User: This site on an OmpA-like domain-containing protein from Pseudomonadota mixes exposed aromatic rings, loop backbone and charges of both signs. How can a 90-residue minibinder cover the greasy parts while satisfying the polar ones?

The target: MASMRWCLWLAFGAMLLAGCQTVHKGLTPAQIAVLKQEGFKQTDEGWELGLSDKVLFDFDAYVVKPEATDNLQRLARNLLGVGLDRVRLDGHTDNVGAADYNQQLSLRRAQAVADVVTAAGMPAANVQVRGLGSTRPVADNGTAAGRAENRRVAIVITVE

The starting binder: MSMEIYKDWGITPEEVLKALEILKEGNKKNPALGFTEENEKEILAGDDEESALKLLRFLMSLRKLMGDQLPKEALEIVNTVIERIKEKYQ

Here is the predicted structure of the unmutated complex.
Amino acid sequence: MASMRWCLWLAFGAMLLAGCQTVHKGLTPAQIAVLKQEGFKQTDEGWELGLSDKVLFDFDAYVVKPEATDNLQRLARNLLGVGLDRVRLDGHTDNVGAADYNQQLSLRRAQAVADVVTAAGMPAANVQVRGLGSTRPVADNGTAAGRAENRRVAIVITVE
Amino acid sequence: MSMEIYKDWGITPEEVLKALEILKEGNKKNPALGFTEENEKEILAGDDEESALKLLRFLMSLRKLMGDQLPKEALEIVNTVIERIKEKYQ
């Protein structure tokens, strides 16, 4: 004579199995988590990480420093580990000197970073390289600090 | 006083002044160099590593743009200052 209270509990279990996986944004939550962990910032083109030339290179060099090589290889493996196997590398300078020289400098430095990430396993066909010279400043070229910020190689993960 | 960074790097004030005159004359012949009076003033001050970097960047830009058009003496000065900065900055 004590059996009517448990029958009301069975009706609600079936509705919780509908998955919440409904949104395709081009990147998975795991990919976004790795990008955020590595310090990428969201932009209009996708996700971007700027690396200072002072951290990457000895002065006037086109060869990535040993410590920066290790860090870039770890970064590339972490991206590959979540299926991010396509990057664009944008080289940038400050506004000092001639535009043609700056474009060439920025291109060679971006290529040096490309060589490191390719050596870490990123398919060469998936790595794009651009030398943008001084055309895309992110800081004030009128100050030493701003010029140092502009001297960088950006790693870009494009979405769509 | 001014030019202390160059003195520490073994670049004489005379060498800096000669390099700046070469840059000014180069800019007159090829304005794409973009060498301004403000640039000259900052380089002359010689307060820090940034001053020397700016001098180097302009000299390398000049050599790339018109190095084969420079008098022999001017090119020798340009090459000397470039080498001094490279040796110390690294």

Reply: The structures and binding outcomes here are all computed rather than measured, so they may be mistaken. The starting binder relies mostly on helix 4. Its Leu53 and Leu56 lie against target Phe59, Phe58 covers target Val96 and Gly97, and Met60 rests on target Tyr101. Binder Glu50 pairs with target Arg147 and Arg151, and binder Arg57 with target Asp94.

User: Would a candidate with Ala32→Leu and Met60→His bind better or worse than the starting design?

Reply: Worse, by prediction. Binder Ala32, in a loop, only grazes target Ala98, while Met60 lies on target Tyr101. The candidate has no reliable modelled placement, so its new contacts are unknown, and neither change can be singled out.

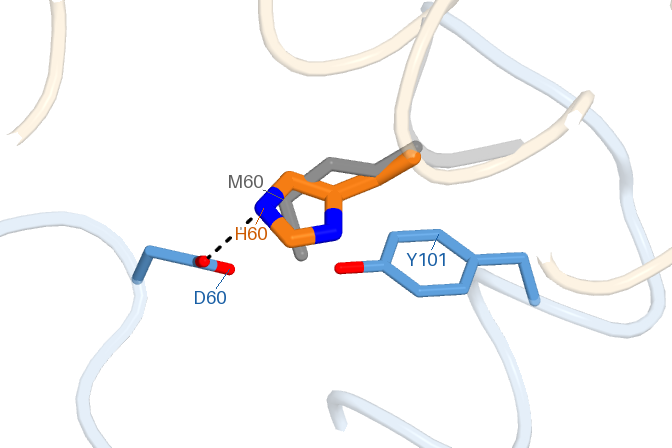
Met60→His, with the old side chain in gray, the new one in orange, and target Asp60 and Tyr101 in blue. Each close-up shows one of several predicted models, with close polar atoms joined by dashes; the text counts only contacts that most of the models share.

User: Is binding increased, decreased or unchanged by Ser61→Gly with Lys86→Glu?

Reply: Decreased, as computed. Binder Ser61, on helix 4, hydrogen-bonds to the backbone of target Ala98 and touches Tyr101, whereas binder Lys86, on helix 5, has no lasting target contact. Glycine lacks the hydroxyl and tends to loosen helices, which might contribute, but the changes come together and the resulting pose is uncertain.

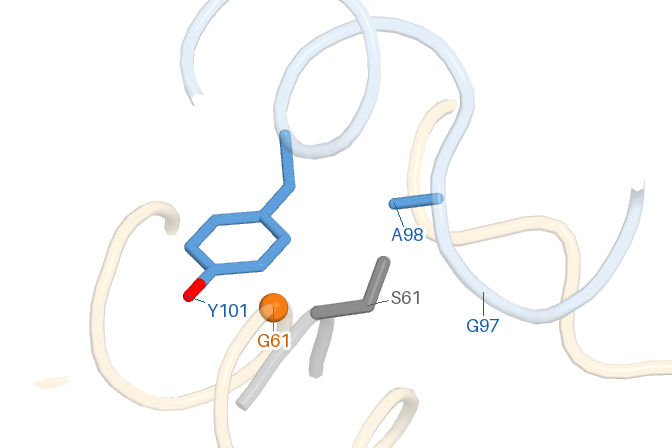
Ser61→Gly beside target Gly97, Ala98 and Tyr101.

User: What's the binding outcome of Leu56→His with Ile85→Phe?

Reply: A large predicted improvement, and both changes enter the running best. Binder His56 keeps leucine's contact with target Phe59 and adds packing and a hydrogen bond to neighbouring Asp60. On helix 5, Phe85 settles against target Phe59, which isoleucine hardly reaches. Binder Trp9 also meets that ring, and binder Arg57 gains contact with target Tyr101 and Leu105. Enclosing an exposed ring while giving the adjacent acid a partner plausibly explains the gain, though neither change can take the credit alone.

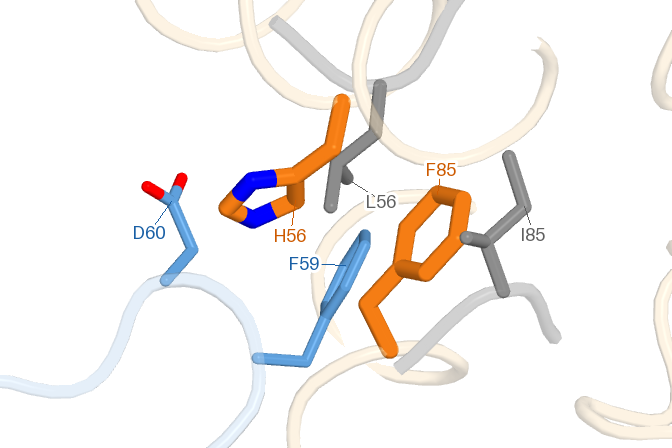
Leu56→His and Ile85→Phe with target Phe59 and Asp60.

User: After Met60→Lys, does the binder hold the target more or less avidly?

Reply: Much less avidly, the prediction suggests. Lysine still touches target Tyr101 and even forms a salt bridge with target Asp60. However, binder Arg57 now sits near the like charge of target Arg151, and binder Lys64 loses contact with target Asp100. The new bridge may not repay the cost of stripping water from a charge where neutral methionine fits.

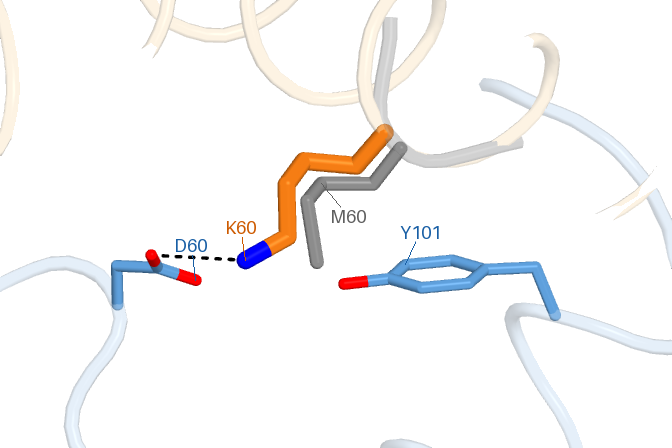
Met60→Lys near target Asp60 and Tyr101.

User: Is Lys54→Trp an improvement over the running best?

Reply: No, it's a predicted step backward. Binder Lys54, on helix 4, touches target Val96 and lies near the positive Arg147. Tryptophan removes that repulsion and contacts both residues, but binder Glu50 loses its contact with target Ala144, as does Arg57 with target Leu105. Although binder Leu53 gains contact with target Asp60, the bulky ring seems to unsettle its neighbours.

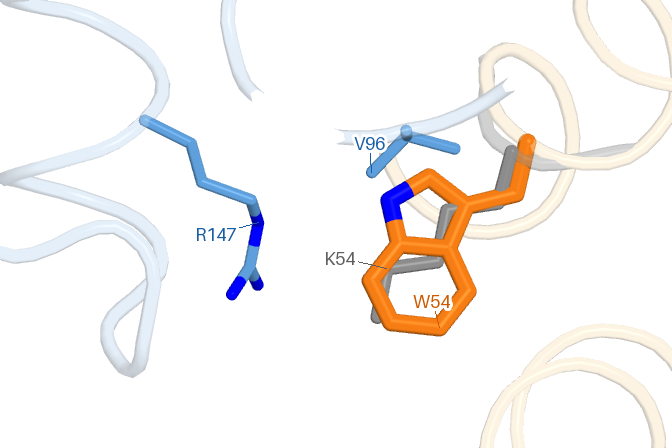
Lys54→Trp beside target Val96 and Arg147.

User: Would the His56→Tyr candidate bind better or worse than the running best?

Reply: Far worse, as modelled. Like histidine, tyrosine lies against target Phe59 and Asp60 and hydrogen-bonds to the acid. The differences are elsewhere: binder Trp9 leaves target Phe59, and binder Arg57 leaves target Tyr101 and Leu105. Perhaps the longer ring shifts the interface, at a cost that a new salt bridge from binder Lys86 to target Asp60 cannot cover.

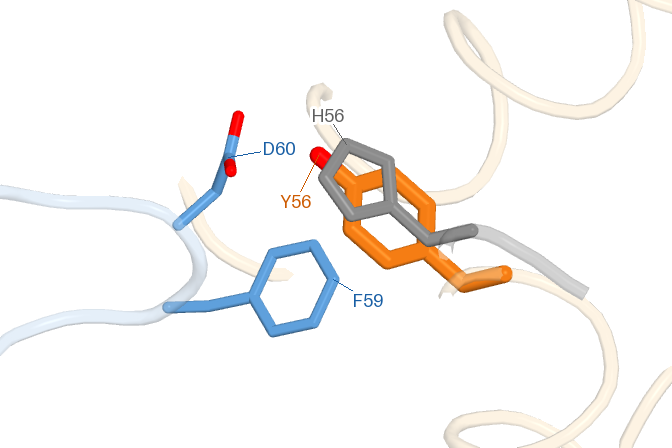
His56→Tyr with target Phe59 and Asp60.

User: Classify the effect of Phe58→Tyr on binding: increased, decreased or unchanged?

Reply: Increased, in the prediction, so Tyr58 joins the running best. Both rings reach from helix 4 to cover target Val96 and Gly97, so that packing doesn't explain the gain. The added hydroxyl may suit a loop whose backbone offers polar partners.

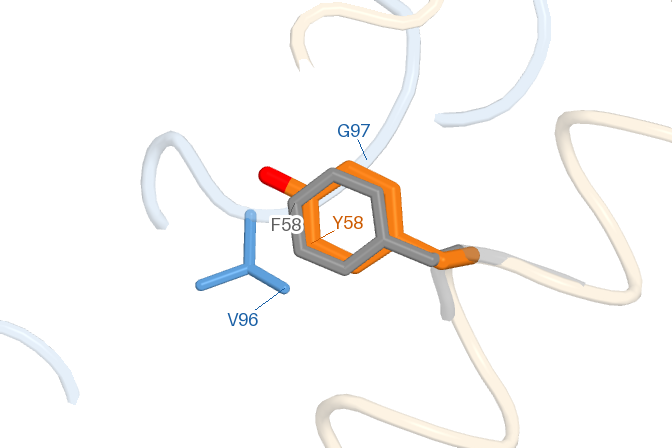
Phe58→Tyr beside target Val96 and Gly97.

User: What does Lys54→Val do to binding?

Reply: It brings a computed improvement and is carried forward. Valine keeps the contact with target Val96 and removes the positive charge near target Arg147. Binder Glu50 now lies against that arginine, though it also approaches the like charge of target Asp94. Since tryptophan removes the charge too and fares worse, the likely benefit comes from being both neutral and compact.

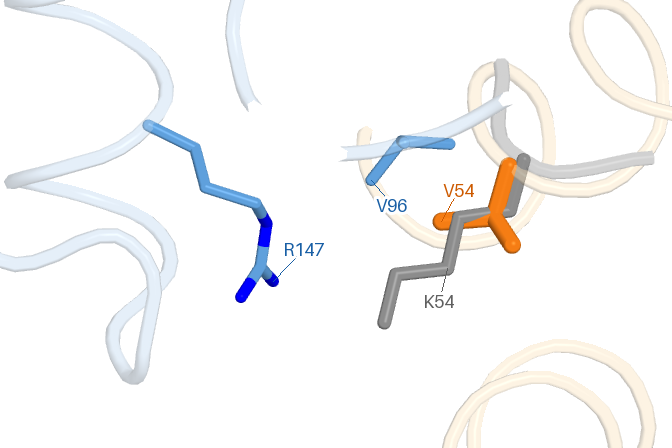
Lys54→Val with target Val96 and Arg147.

User: With Gly34→Asn, is binding more or less avid?

Reply: Apparently neither; predicted binding looks unchanged, and glycine stays. This binder loop position has no steady target contact as glycine, and asparagine merely brushes target Asn95 and Gly97, probably too lightly to matter.

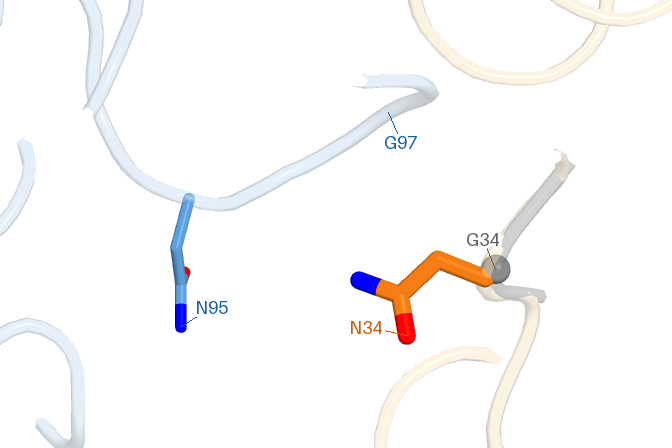
Gly34→Asn near target Asn95 and Gly97.

User: Does Leu53→Trp improve on the running best?

Reply: No, it's a large step backward in predicted binding. On helix 4, leucine and tryptophan both contact target Phe59 and Arg151. With the larger residue, though, binder Ala52 loses its contact with Phe59, and binder Arg57 loses a salt bridge to target Asp60. The space seems to accommodate leucine better than a broad, rigid ring.

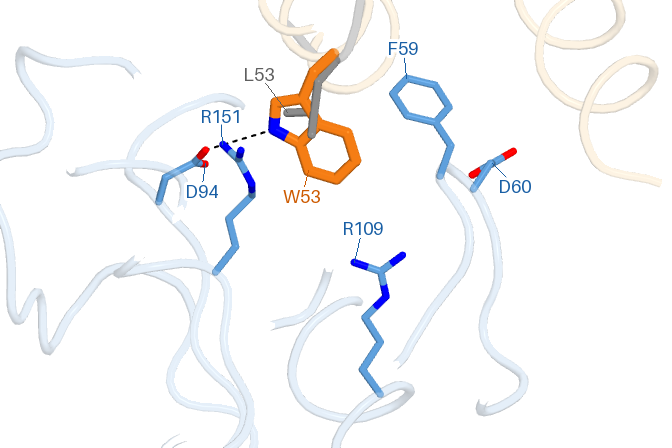
Leu53→Trp among target Phe59, Asp60, Asp94, Arg109 and Arg151.

User: Would Met60→Val make the binding better or worse?

Reply: Worse than the running best, by prediction. Valine still touches target Tyr101, and binder Arg57 is even relieved of its proximity to target Arg151, so the contacts don't account for the loss. A short, branched side chain may cover the ring less well than methionine, and it is less suited to a helix.

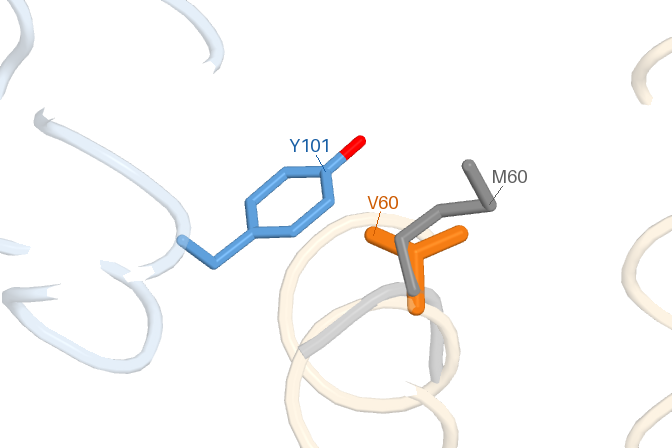
Met60→Val beside target Tyr101.

User: Does Leu33→Tyr leave binding increased, decreased or unchanged?

Reply: Decreased, as computed. In this binder loop, either side chain only skims target Gly97 and Ala98. The larger ring gains no real interface, and the contacts give no clear reason for the decline.

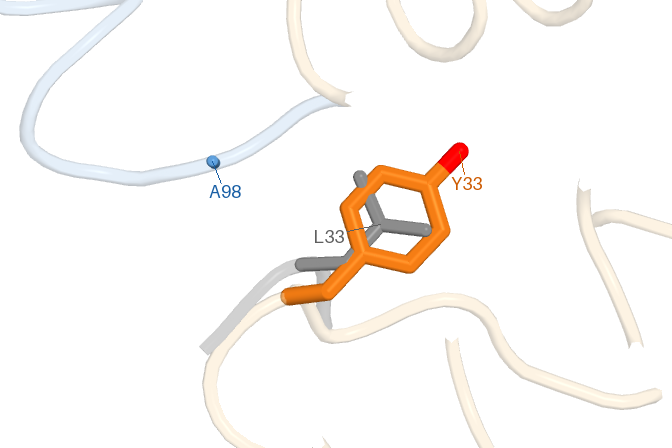
Leu33→Tyr near target Ala98.

User: What's the outcome of Leu53→Phe?

Reply: A reduction in predicted binding. Phenylalanine keeps leucine's contact with target Phe59 but gives up Arg151. As with tryptophan, binder Ala52 parts from Phe59 and binder Arg57 loses its bridge to target Asp60, although here it also escapes the like charge of target Arg109. Both aromatic candidates suggest that shape matters at this position as well as hydrophobicity.

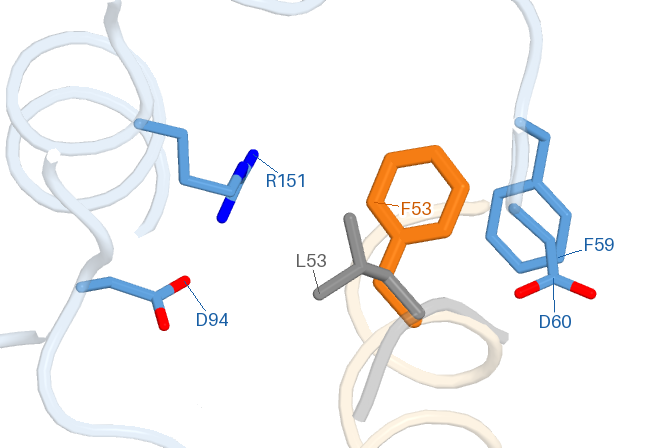
Leu53→Phe with target Phe59, Asp60, Asp94 and Arg151.

User: After Ala52→Trp and Phe85→Met, does the binder bind more or less avidly?

Reply: Less avidly, it seems from the modelling. On helix 4, Trp52 touches target Phe59 as alanine does, but Met85 scarcely reaches the ring that Phe85 lies against. Binder Trp9 also loses that ring, and binder Arg57 is no longer near target Asp60 or Arg109. A looser enclosure of Phe59 is a plausible cause, with either change potentially responsible.

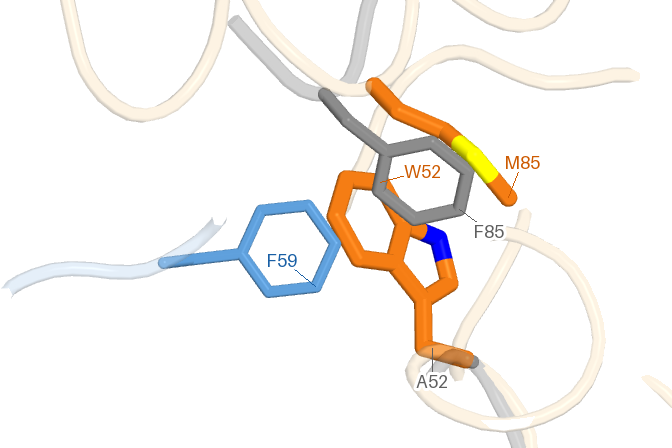
Ala52→Trp and Phe85→Met around target Phe59.

User: Is the candidate with Leu33→Ser and Met60→Asn an improvement?

Reply: No, it's expected to bind less well. Binder Ser33 grazes target Gly97 and Ala98 as leucine does, and Asn60 still meets target Tyr101. A short polar amide may be a poorer partner for that ring than methionine, but the contacts don't settle this, and the loop change could contribute.

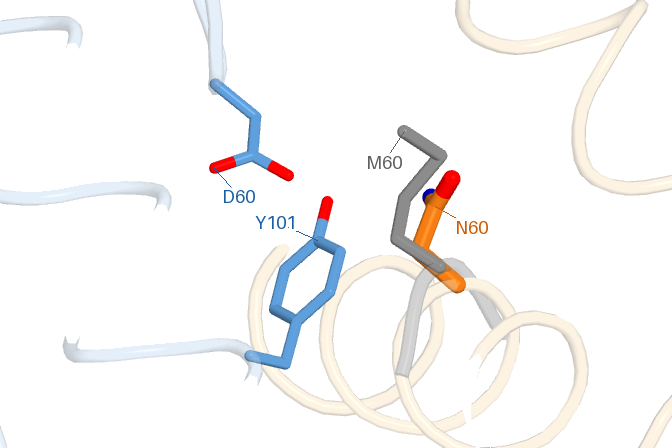
Met60→Asn beside target Asp60 and Tyr101.

User: Would a candidate with Ala32→Tyr and Ser61→Ile bind better or worse than the running best?

Reply: Far worse, by prediction. Binder Tyr32 improves on alanine's faint contact, lying against target Ala98 and Asp100 and hydrogen-bonding to the latter. Ile61, however, loses serine's bond to the Ala98 backbone and touches target Gly97 and Tyr101, while binder Glu50 stops packing against target Arg147. The lost backbone bond may outweigh the loop's gains, though this pair cannot establish that.

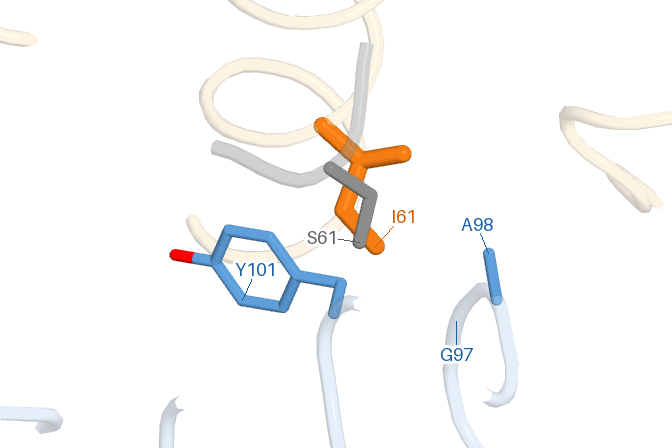
Ser61→Ile with target Gly97, Ala98 and Tyr101.

User: How would you classify Ala52→Gly with Tyr89→Phe: binding increased, decreased or unchanged?

Reply: About unchanged, as computed, so neither is kept. Binder Gly52 has little of alanine's contact with target Phe59, and binder Trp9 loses that ring too. On helix 5, position 89 moves from target Asp58 to Phe59 as phenylalanine. The gain and losses around the ring might offset one another.

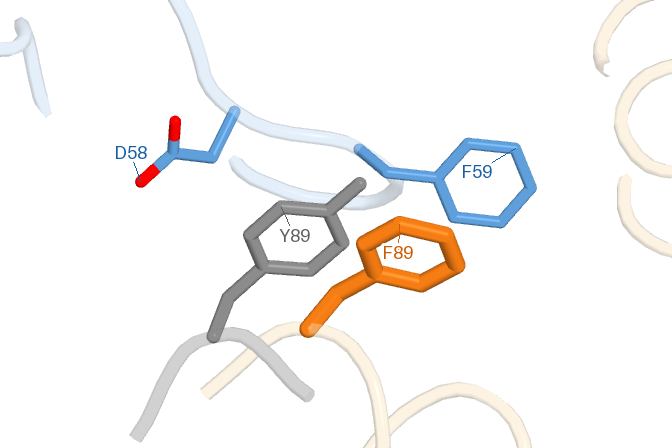
Tyr89→Phe near target Asp58 and Phe59.

User: What's the binding outcome of Ser61→Thr?

Reply: A large predicted reduction. Threonine has a hydroxyl too, yet it loses serine's hydrogen bond to the target Ala98 backbone and its contact with Tyr101, resting against Gly97 and Ala98. Binder Glu50 again stops packing against target Arg147. This change isolates position 61 and suggests that even one extra methyl group spoils the close fit to the target loop.

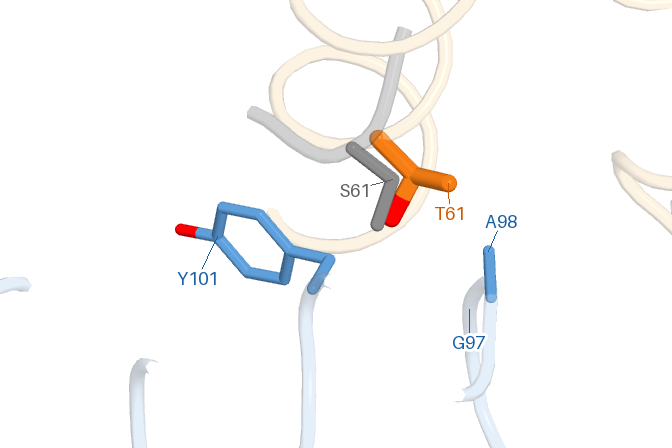
Ser61→Thr beside target Gly97, Ala98 and Tyr101.

User: Which design ranks best overall, and what does this target want from a binder?

Reply: The best carries Lys54→Val, Leu56→His, Phe58→Tyr and Ile85→Phe. It is predicted to bind far better than the start, with a confidently modelled interface.

Its sequence: MSMEIYKDWGITPEEVLKALEILKEGNKKNPALGFTEENEKEILAGDDEESALVLHRYLMSLRKLMGDQLPKEALEIVNTVIERFKEKYQ

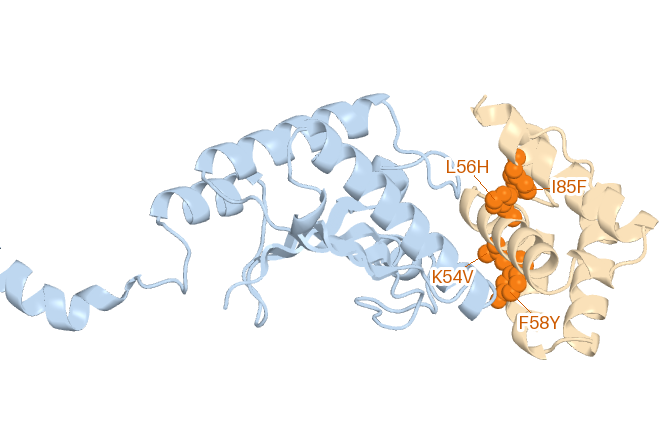
The whole final complex, with the target in pale blue, the binder in pale orange, and side chains that differ from the start as orange spheres.

The predictions favor a binder that surrounds target Phe59 with nonpolar surface, here including Trp9, Ala52, Leu53 and Phe85, while His56 hydrogen-bonds to target Asp60. The gains from His56 and Phe85 are supported as a pair. Against target Val96, they favor a compact, neutral valine at binder position 54 and tyrosine at 58, which in the final model also hydrogen-bonds to the backbone of target Gly97. Flexible, uncharged Met60 suits target Tyr101, and small Ser61 suits the backbone of target Ala98.

Binder Arg57 bridges to target Asp60 and Asp94, Glu50 to target Arg147 and Arg151, and Glu42 to target Arg147, though no candidate tests those positions directly.

On the binder, the predictions disfavor aromatic rings at 53, tryptophan at 54, tyrosine at 56, lysine or valine at 60, and branching at 61. They reward side chains that fit while preserving their neighbours' contacts, since an added salt bridge or hydrogen bond can still come with weaker predicted binding.